Side-chain replacements in a minibinder against a SUKH superfamily protein

The target is a SUKH superfamily protein from Stackebrandtia, or possibly one domain of it: MTDALGELAELTGMRENSGNPVDWAAFARTSSVIPPEDYRELVDRYGSGMFGLYLQVFGPDDAMHTLKDGGLFGDFKTEWEAEPEFTAARPGVRDAEVVWWGATEDAHTLVWLAEPGRPAEEWLIGLQGHDGPECEFYEMSTAEFLLAFVKDELDSDLLSSFDRIEDAAYLQWSLIRSMSP

The starting design is a 70-residue minibinder: SPSAEELMEARSGYIIQRVLTKQKKFKADREGSPAAKKEFAELKALFDYLAVKKDKAKRMLIEKLAELAQ

Backbone model:
Amino acid sequence: MTDALGELAELTGMRENSGNPVDWAAFARTSSVIPPEDYRELVDRYGSGMFGLYLQVFGPDDAMHTLKDGGLFGDFKTEWEAEPEFTAARPGVRDAEVVWWGATEDAHTLVWLAEPGRPAEEWLIGLQGHDGPECEFYEMSTAEFLLAFVKDELDSDLLSSFDRIEDAAYLQWSLIRSMSP
Amino acid sequence: SPSAEELMEARSGYIIQRVLTKQKKFKADREGSPAAKKEFAELKALFDYLAVKKDKAKRMLIEKLAELAQ
């Protein structure tokens, strides 16, 4: 477990579930990508869910994961390429798959820019606000991004923050479903 | 009354549909497509009308928008 994921789990009350780990090879066959290790660990140990009914982290069973293409989410590439220094630093972003992994009640869109040949741990995180098309980009792991978000340390112009850390409780599908008869 | 799972499913569906509706609008704006802009405007108007009505109608609209995003 990464240090960021461990701290995130403690702060948001994540409880390990009794479910089986995800078949990430099967996910990769459908989505054509293997997600970053920290996201895979989050999903394997705690399952997908929502922080405070506000920010949703998608799991491999969400159909929306498999809808990623550059056409629907094309603003991320356009906004990246508008800055020559960004393009020079990461020319592979032009050819990235845009993978939708999260969203908020305010209709923020959270993606990975999955550059061909780049390790998933190095993919950019893209964030687009509800008024678009402007995007923010983060050179952070998924767990680091989520941790900064729940701690109100993200310094985003687009994303709101929780008033209190207890409002950021992680509501886990794995636990909610396991409590059903 | 709805279970915790049902409420969380409804919340998830709502969030997903808001993003898909937004992304479809941005795609239409970026591409300059009058047909796509019209489709989004019609669906958004229907969604806004139903948002204050009934959970069933809202859920059906959310499912429809998810299909159109495919």

The binder's first helix lies across the target's strands, bringing I16, V19 and L20 against target W100. Its N-terminal end meets target W173 and R177, while its C-terminal end reaches the target loops around L72 and H130. All structures and effects described here are computational predictions, not measurements. Each mutant is compared with the baseline, the best design up to that point, and all replacements are in the binder.

1. I16->V, Q23->W and F26->Y together are predicted to destabilize the complex. In the baseline, I16 touches target F58, M64 and W100, Q23 hydrogen-bonds to target T109 and Q128, and F26 rests on target Q128, D131 and G132. Tryptophan may fit poorly in the glutamine's site, but the mutant cannot be placed reliably, leaving the cause open.

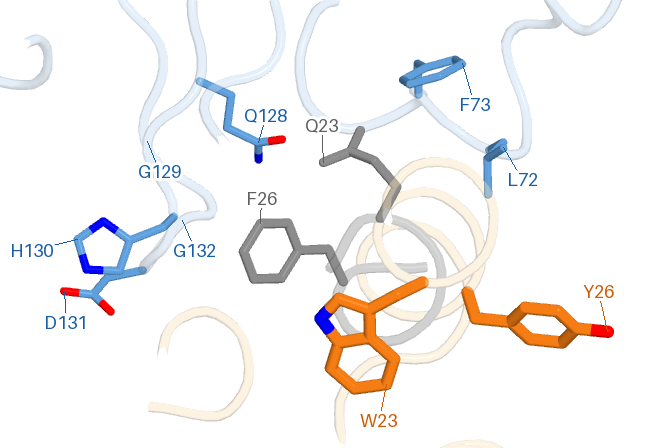
F26->Y and Q23->W overlaid on the baseline pose near target L72, F73 and Q128, with old side chains gray, new ones orange and target residues blue. These views use one predicted model apiece and draw its polar contacts as dashes; the text counts only contacts that most of the models share.

2. With E9->F, I15->N and Q23->M, predicted affinity is lower. No dependable binding mode emerges. Baseline E9 lies against target W173, and I15 against target A103, T104 and E105. A polar asparagine may weaken the latter packing, and methionine cannot reproduce the hydrogen bonds of Q23.

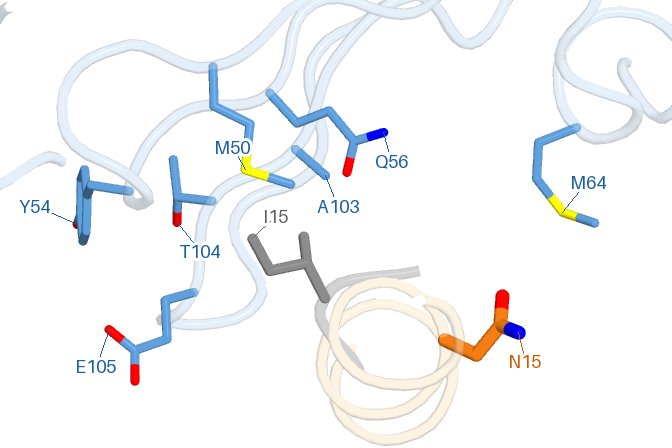
I15->N overlaid on the baseline pose beside target A103, T104 and E105.

3. The mutant carrying E5->Q, L20->D and R30->H underperforms in silico. Its placement is uncertain. Baseline E5 and R30 form salt bridges with target R177 and D75, respectively, which glutamine and a mostly neutral histidine are unlikely to match. Aspartate also introduces charge where L20 meets target W100, so any of these changes could contribute.

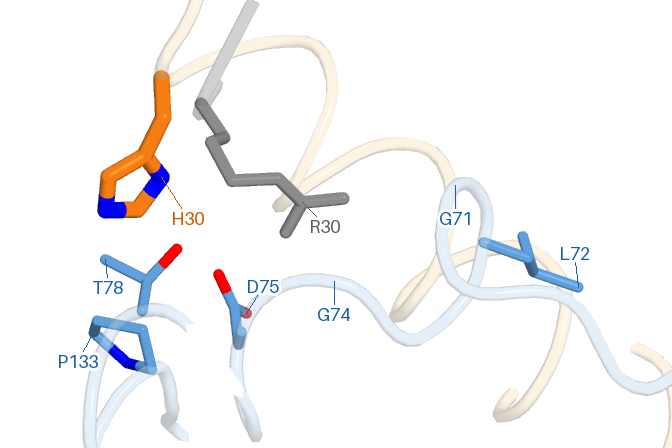
R30->H overlaid on the baseline pose near target G71, G74 and D75.

4. Combining S12->A, I16->L and K22->Q is predicted to be deleterious. Alanine lacks the hydroxyl with which S12 bonds to target Q56, and leucine reshapes a hydrophobic contact. Glutamine may not reach the hydrogen-bond partners of K22, namely target T109 and the backbone of A107, Q128 and G129. Without a trustworthy model, these remain possibilities.

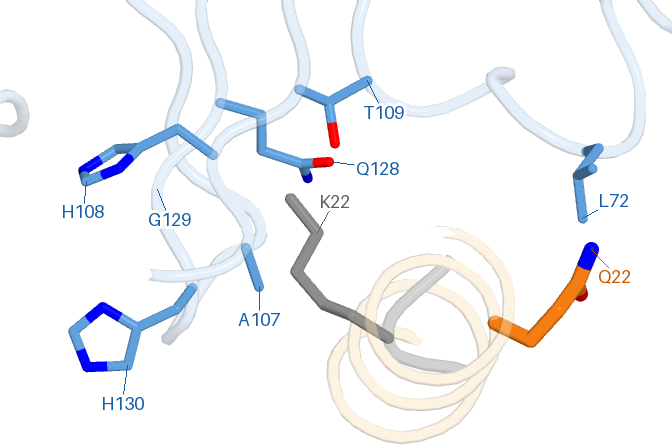
K22->Q overlaid on the baseline pose among target A107, T109, Q128 and G129.

5. Q23->M alone lowers predicted affinity. Glutamine both lies against target L72 and F73 and hydrogen-bonds to target T109 and Q128. The mutant's binding mode is unresolved, but methionine offers similar bulk without the amide, suggesting that the polar contacts matter.

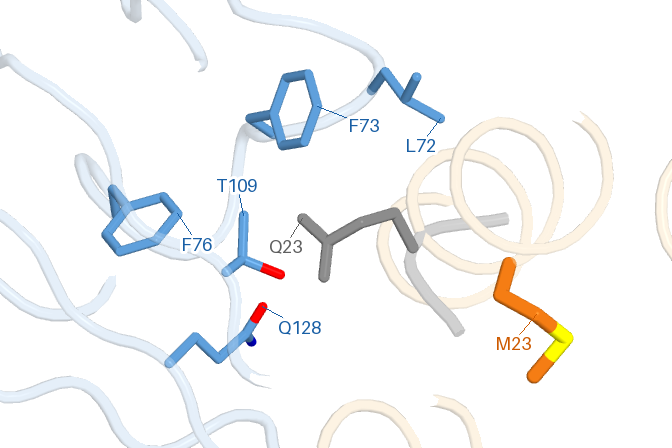
Q23->M overlaid on the baseline pose near target L72, F73, T109 and Q128.

6. L20->I, Q23->M and A66->E are jointly predicted to destabilize the complex. No reliable arrangement is found. Baseline L20 touches target W100, whereas A66, on the second helix, has no consistent partner. Losing the Q23 amide may suffice to explain the result.

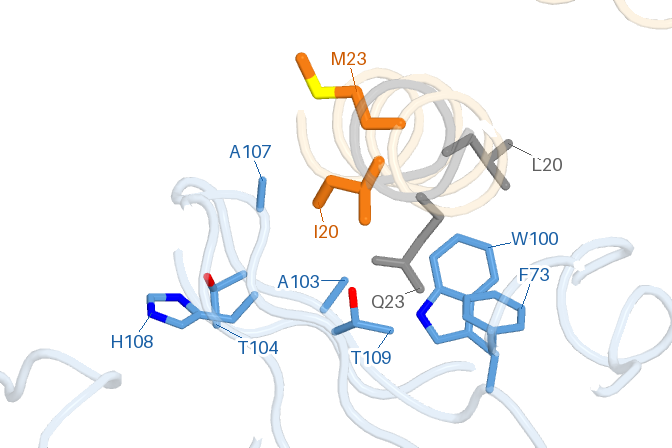
Q23->M and L20->I overlaid on the baseline pose near target F73, W100 and T109.

7. I62->K is predicted to be beneficial, and this mutant becomes the baseline. Isoleucine makes no persistent contact from the second helix, but lysine reaches target L53, plausibly through its longer aliphatic chain. Binder K54 gains a salt bridge to target E105 and binder I15 meets target M50, although M8, I16 and K22 of the binder lose some contact.

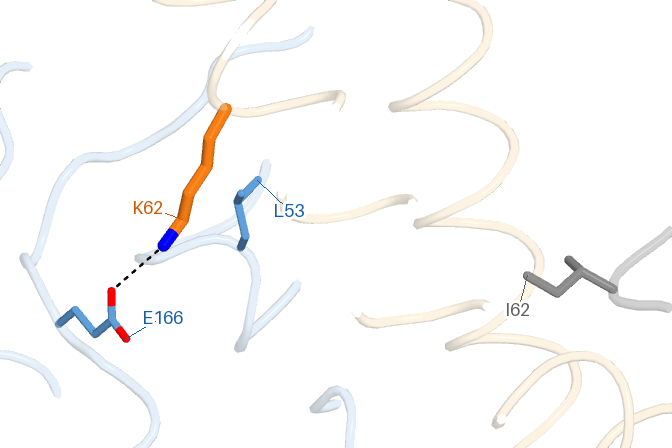
I62->K near target L53 and E166, with the previous binder overlaid on the new pose.

8. On the new baseline, Q23->M is predicted to be strongly deleterious. The binder again has no well-defined position. The added contact at K62 apparently cannot compensate for removing the hydrogen bonds to target T109 and Q128.

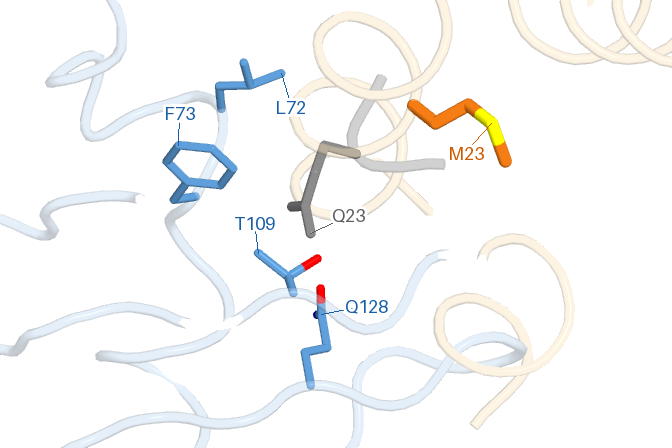
Q23->M overlaid on the baseline pose beside target L72, F73, T109 and Q128.

9. K58->N is predicted to be roughly neutral and is not retained. Lysine touches target L53 and forms a salt bridge with target E105, whereas asparagine only grazes E105. Binder M8 regains target I176, so the lysine's contacts appear either dispensable or offset.

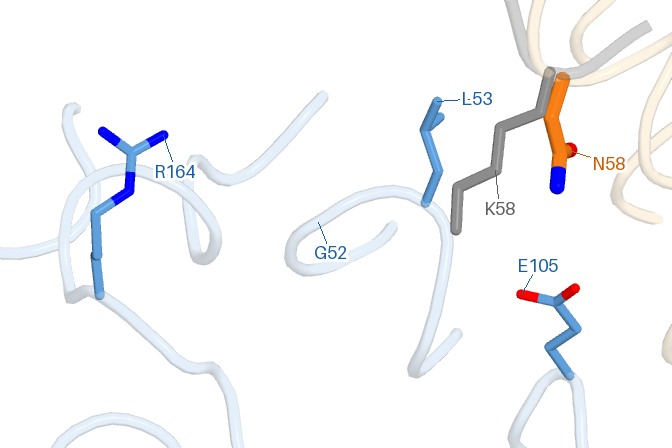
K58->N beside target L53 and E105.

10. R11->F, I16->V and D48->N together are predicted to stabilize the complex greatly, and all are carried into the baseline. Arginine's salt bridge to target E105 and hydrogen bond to the backbone of target L53 disappear, while phenylalanine lies against target M50, L53 and E105. An aromatic ring may suit this partly hydrophobic patch, especially as binder K54 and K58 still pair with E105 and now also press against it. V16 keeps target F58 and W100, N48 has no stable partner, and binder I15 loses target M50 and A103. F11 is the likeliest contributor, but no mutant isolates it.

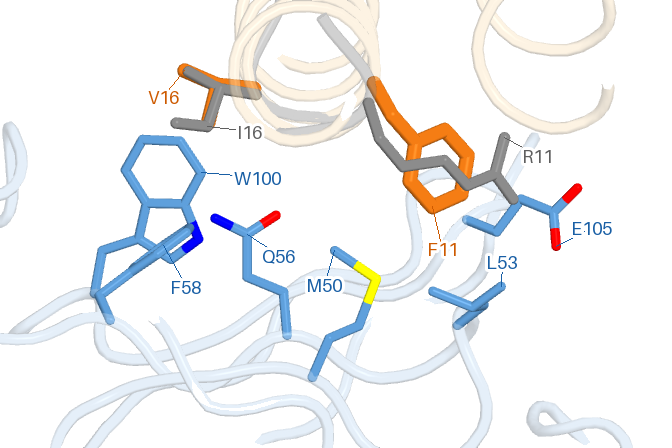
R11->F and I16->V with target M50, L53, F58, W100 and E105.

11. L20->I underperforms in silico. Leucine rests on target W100, whereas its isomer holds no consistent contact, perhaps because branching nearer the backbone alters its reach. Packing also changes toward the binder's N-terminus, where M8 trades target L171 and I176 for R177, and E9 leaves target W173.

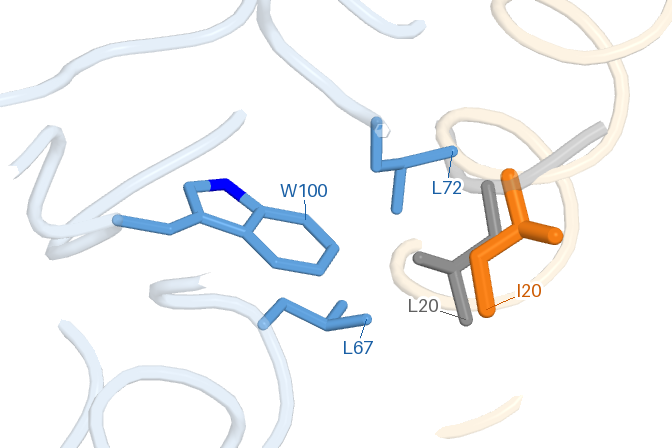
L20->I near target L67, L72 and W100.

12. For R18->H, V19->W and Q23->N, predicted affinity is much lower. The binder shifts on the target, and H18 lacks arginine's hydrogen bond to the backbone of target E105. W19 meets target F73 instead of valine's partners W100, A107 and T109, suggesting that it is too large for that site. The shorter N23 keeps none of glutamine's contacts, although the shift may be partly responsible.

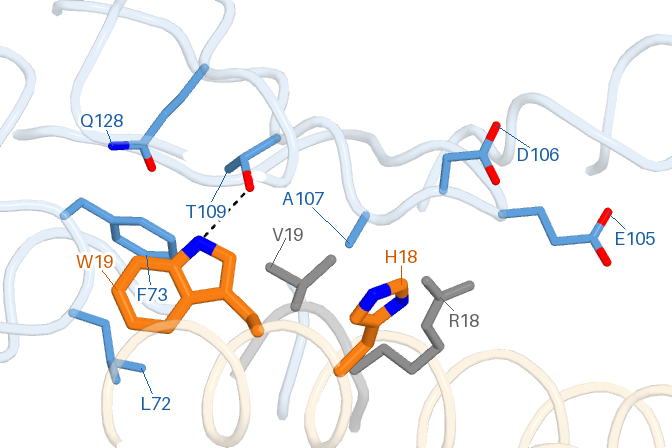
V19->W and R18->H near target F73, E105, D106 and A107.

13. R30->K is predicted to destabilize the complex severely. Lysine preserves the salt bridge to target D75 but not arginine's packing against it, and binder Q23 loses its hydrogen bond to target T109. The broad guanidinium group may help seat this end of the helix in a way that charge alone cannot.

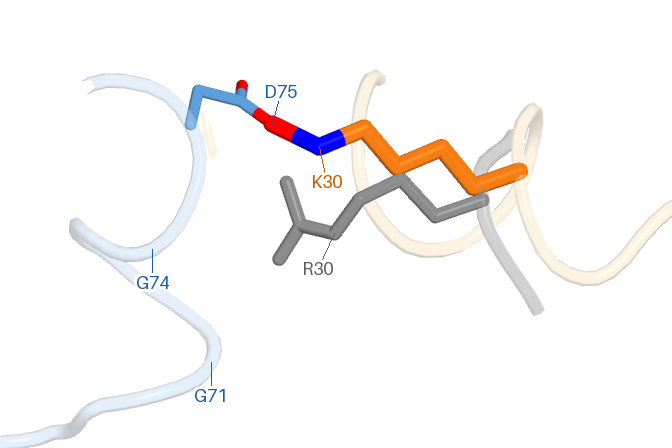
R30->K beside target G71, G74 and D75.

14. The combination of E5->K, L61->F and K64->T underperforms by a wide margin in silico. K5 still touches target R177 and S180 but loses glutamate's salt bridge and hydrogen bond to them. F61 gains packing against target L53 and L171, and binder position 64 remains without a steady partner. Placing a positive charge beside target R177 is the most plausible cause, though it is not tested alone.

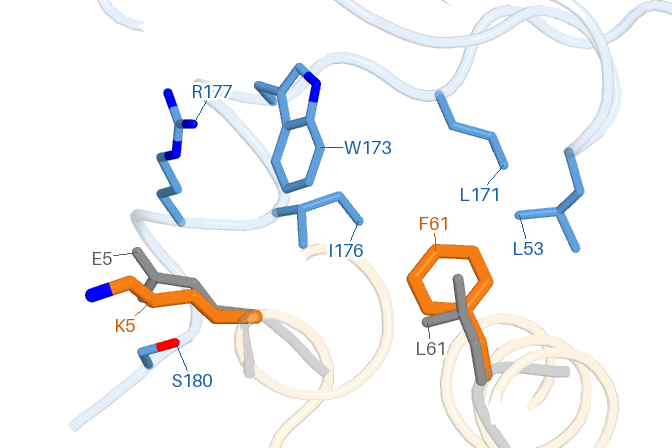
E5->K and L61->F with target L53, L171, R177 and S180.

15. E5->D, V19->H and K24->V are together predicted to be highly deleterious. Aspartate retains the salt bridge to target R177 but loses glutamate's packing and its hydrogen bond to target S180; nearby, binder M8 and E9 also lose contacts. H19 gains a hydrogen bond to target T109 but leaves target A107, and V24 drops a marginal contact with target L72. The new polar interactions seem not to repay the lost packing.

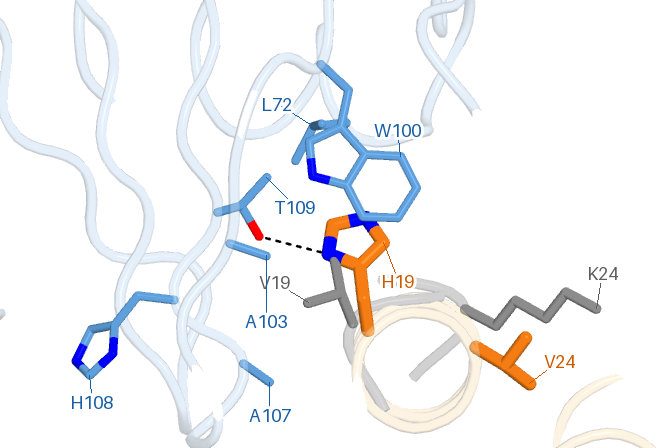
V19->H and K24->V near target L72, W100, A107 and T109.

16. With S3->R, K22->I and D55->T, predicted affinity falls sharply. The complex cannot be modelled with confidence. Baseline S3 only brushes target S180, and D55 sits near the like-charged target E105. Suspicion therefore falls on I22, whose side chain cannot hydrogen-bond to target A107, T109 or G129 as lysine does.

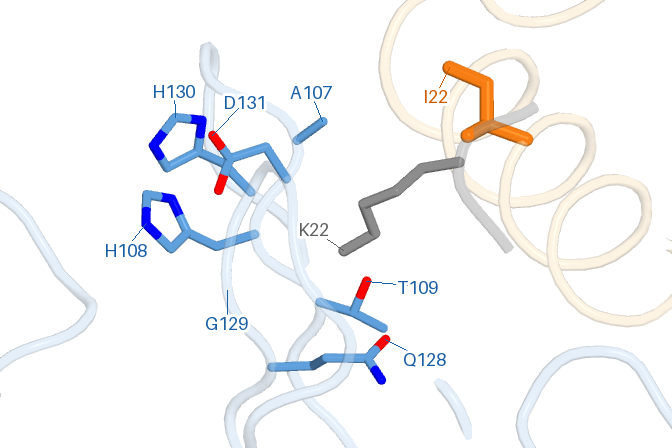
K22->I overlaid on the baseline pose among target A107, T109, G129 and H130.

17. Q23->M, now made alongside F11, V16, N48 and K62, is predicted to destabilize the complex strongly. Here the binder can be placed, and methionine holds neither the hydrogen bonds to target T109 and Q128 nor the packing against target L72 and F73. Binder V16 also loses target W100, and binder M8 loses target I176, suggesting that glutamine helps position the whole helix.

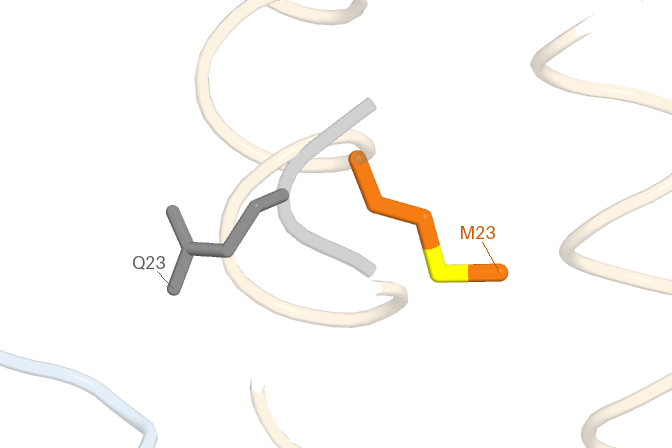
Q23->M, with the baseline binder overlaid on the mutant's pose.

The best design carries R11->F, I16->V, D48->N and I62->K, has a confidently predicted interface and far outperforms the starting design in silico: SPSAEELMEAFSGYIVQRVLTKQKKFKADREGSPAAKKEFAELKALFNYLAVKKDKAKRMLKEKLAELAQ

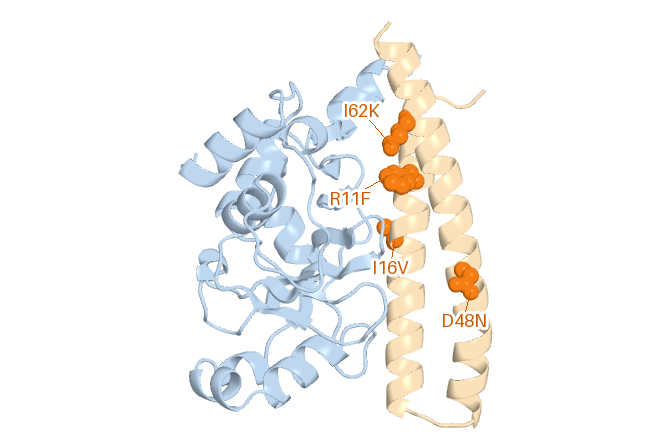
The final complex, with the target pale blue, the binder pale orange and side chains that differ from the start as orange spheres.

For this target, the predictions favor a helix with a hydrophobic middle and specific polar anchors. The best-supported binder residues, each tested by single replacement, are Q23 for target T109 and Q128, R30 for target D75, L20 for target W100 and, on the second helix, K62 for target L53. Combined mutants also point to glutamate at binder position 5 for target R177 and S180, lysine at 22 for the target backbone at A107 and G129, phenylalanine at 11 for target M50 and L53, and compact hydrophobic residues at 15, 16 and 19.

The predictions disfavor stripping hydrogen-bonding groups from position 23 and probably 22. Less certainly, they disfavor a positive charge at 5 or a bulky ring at 19. Even conservative exchanges at 20 and 30 lower predicted affinity, so side-chain shape needs to be preserved there along with chemical class.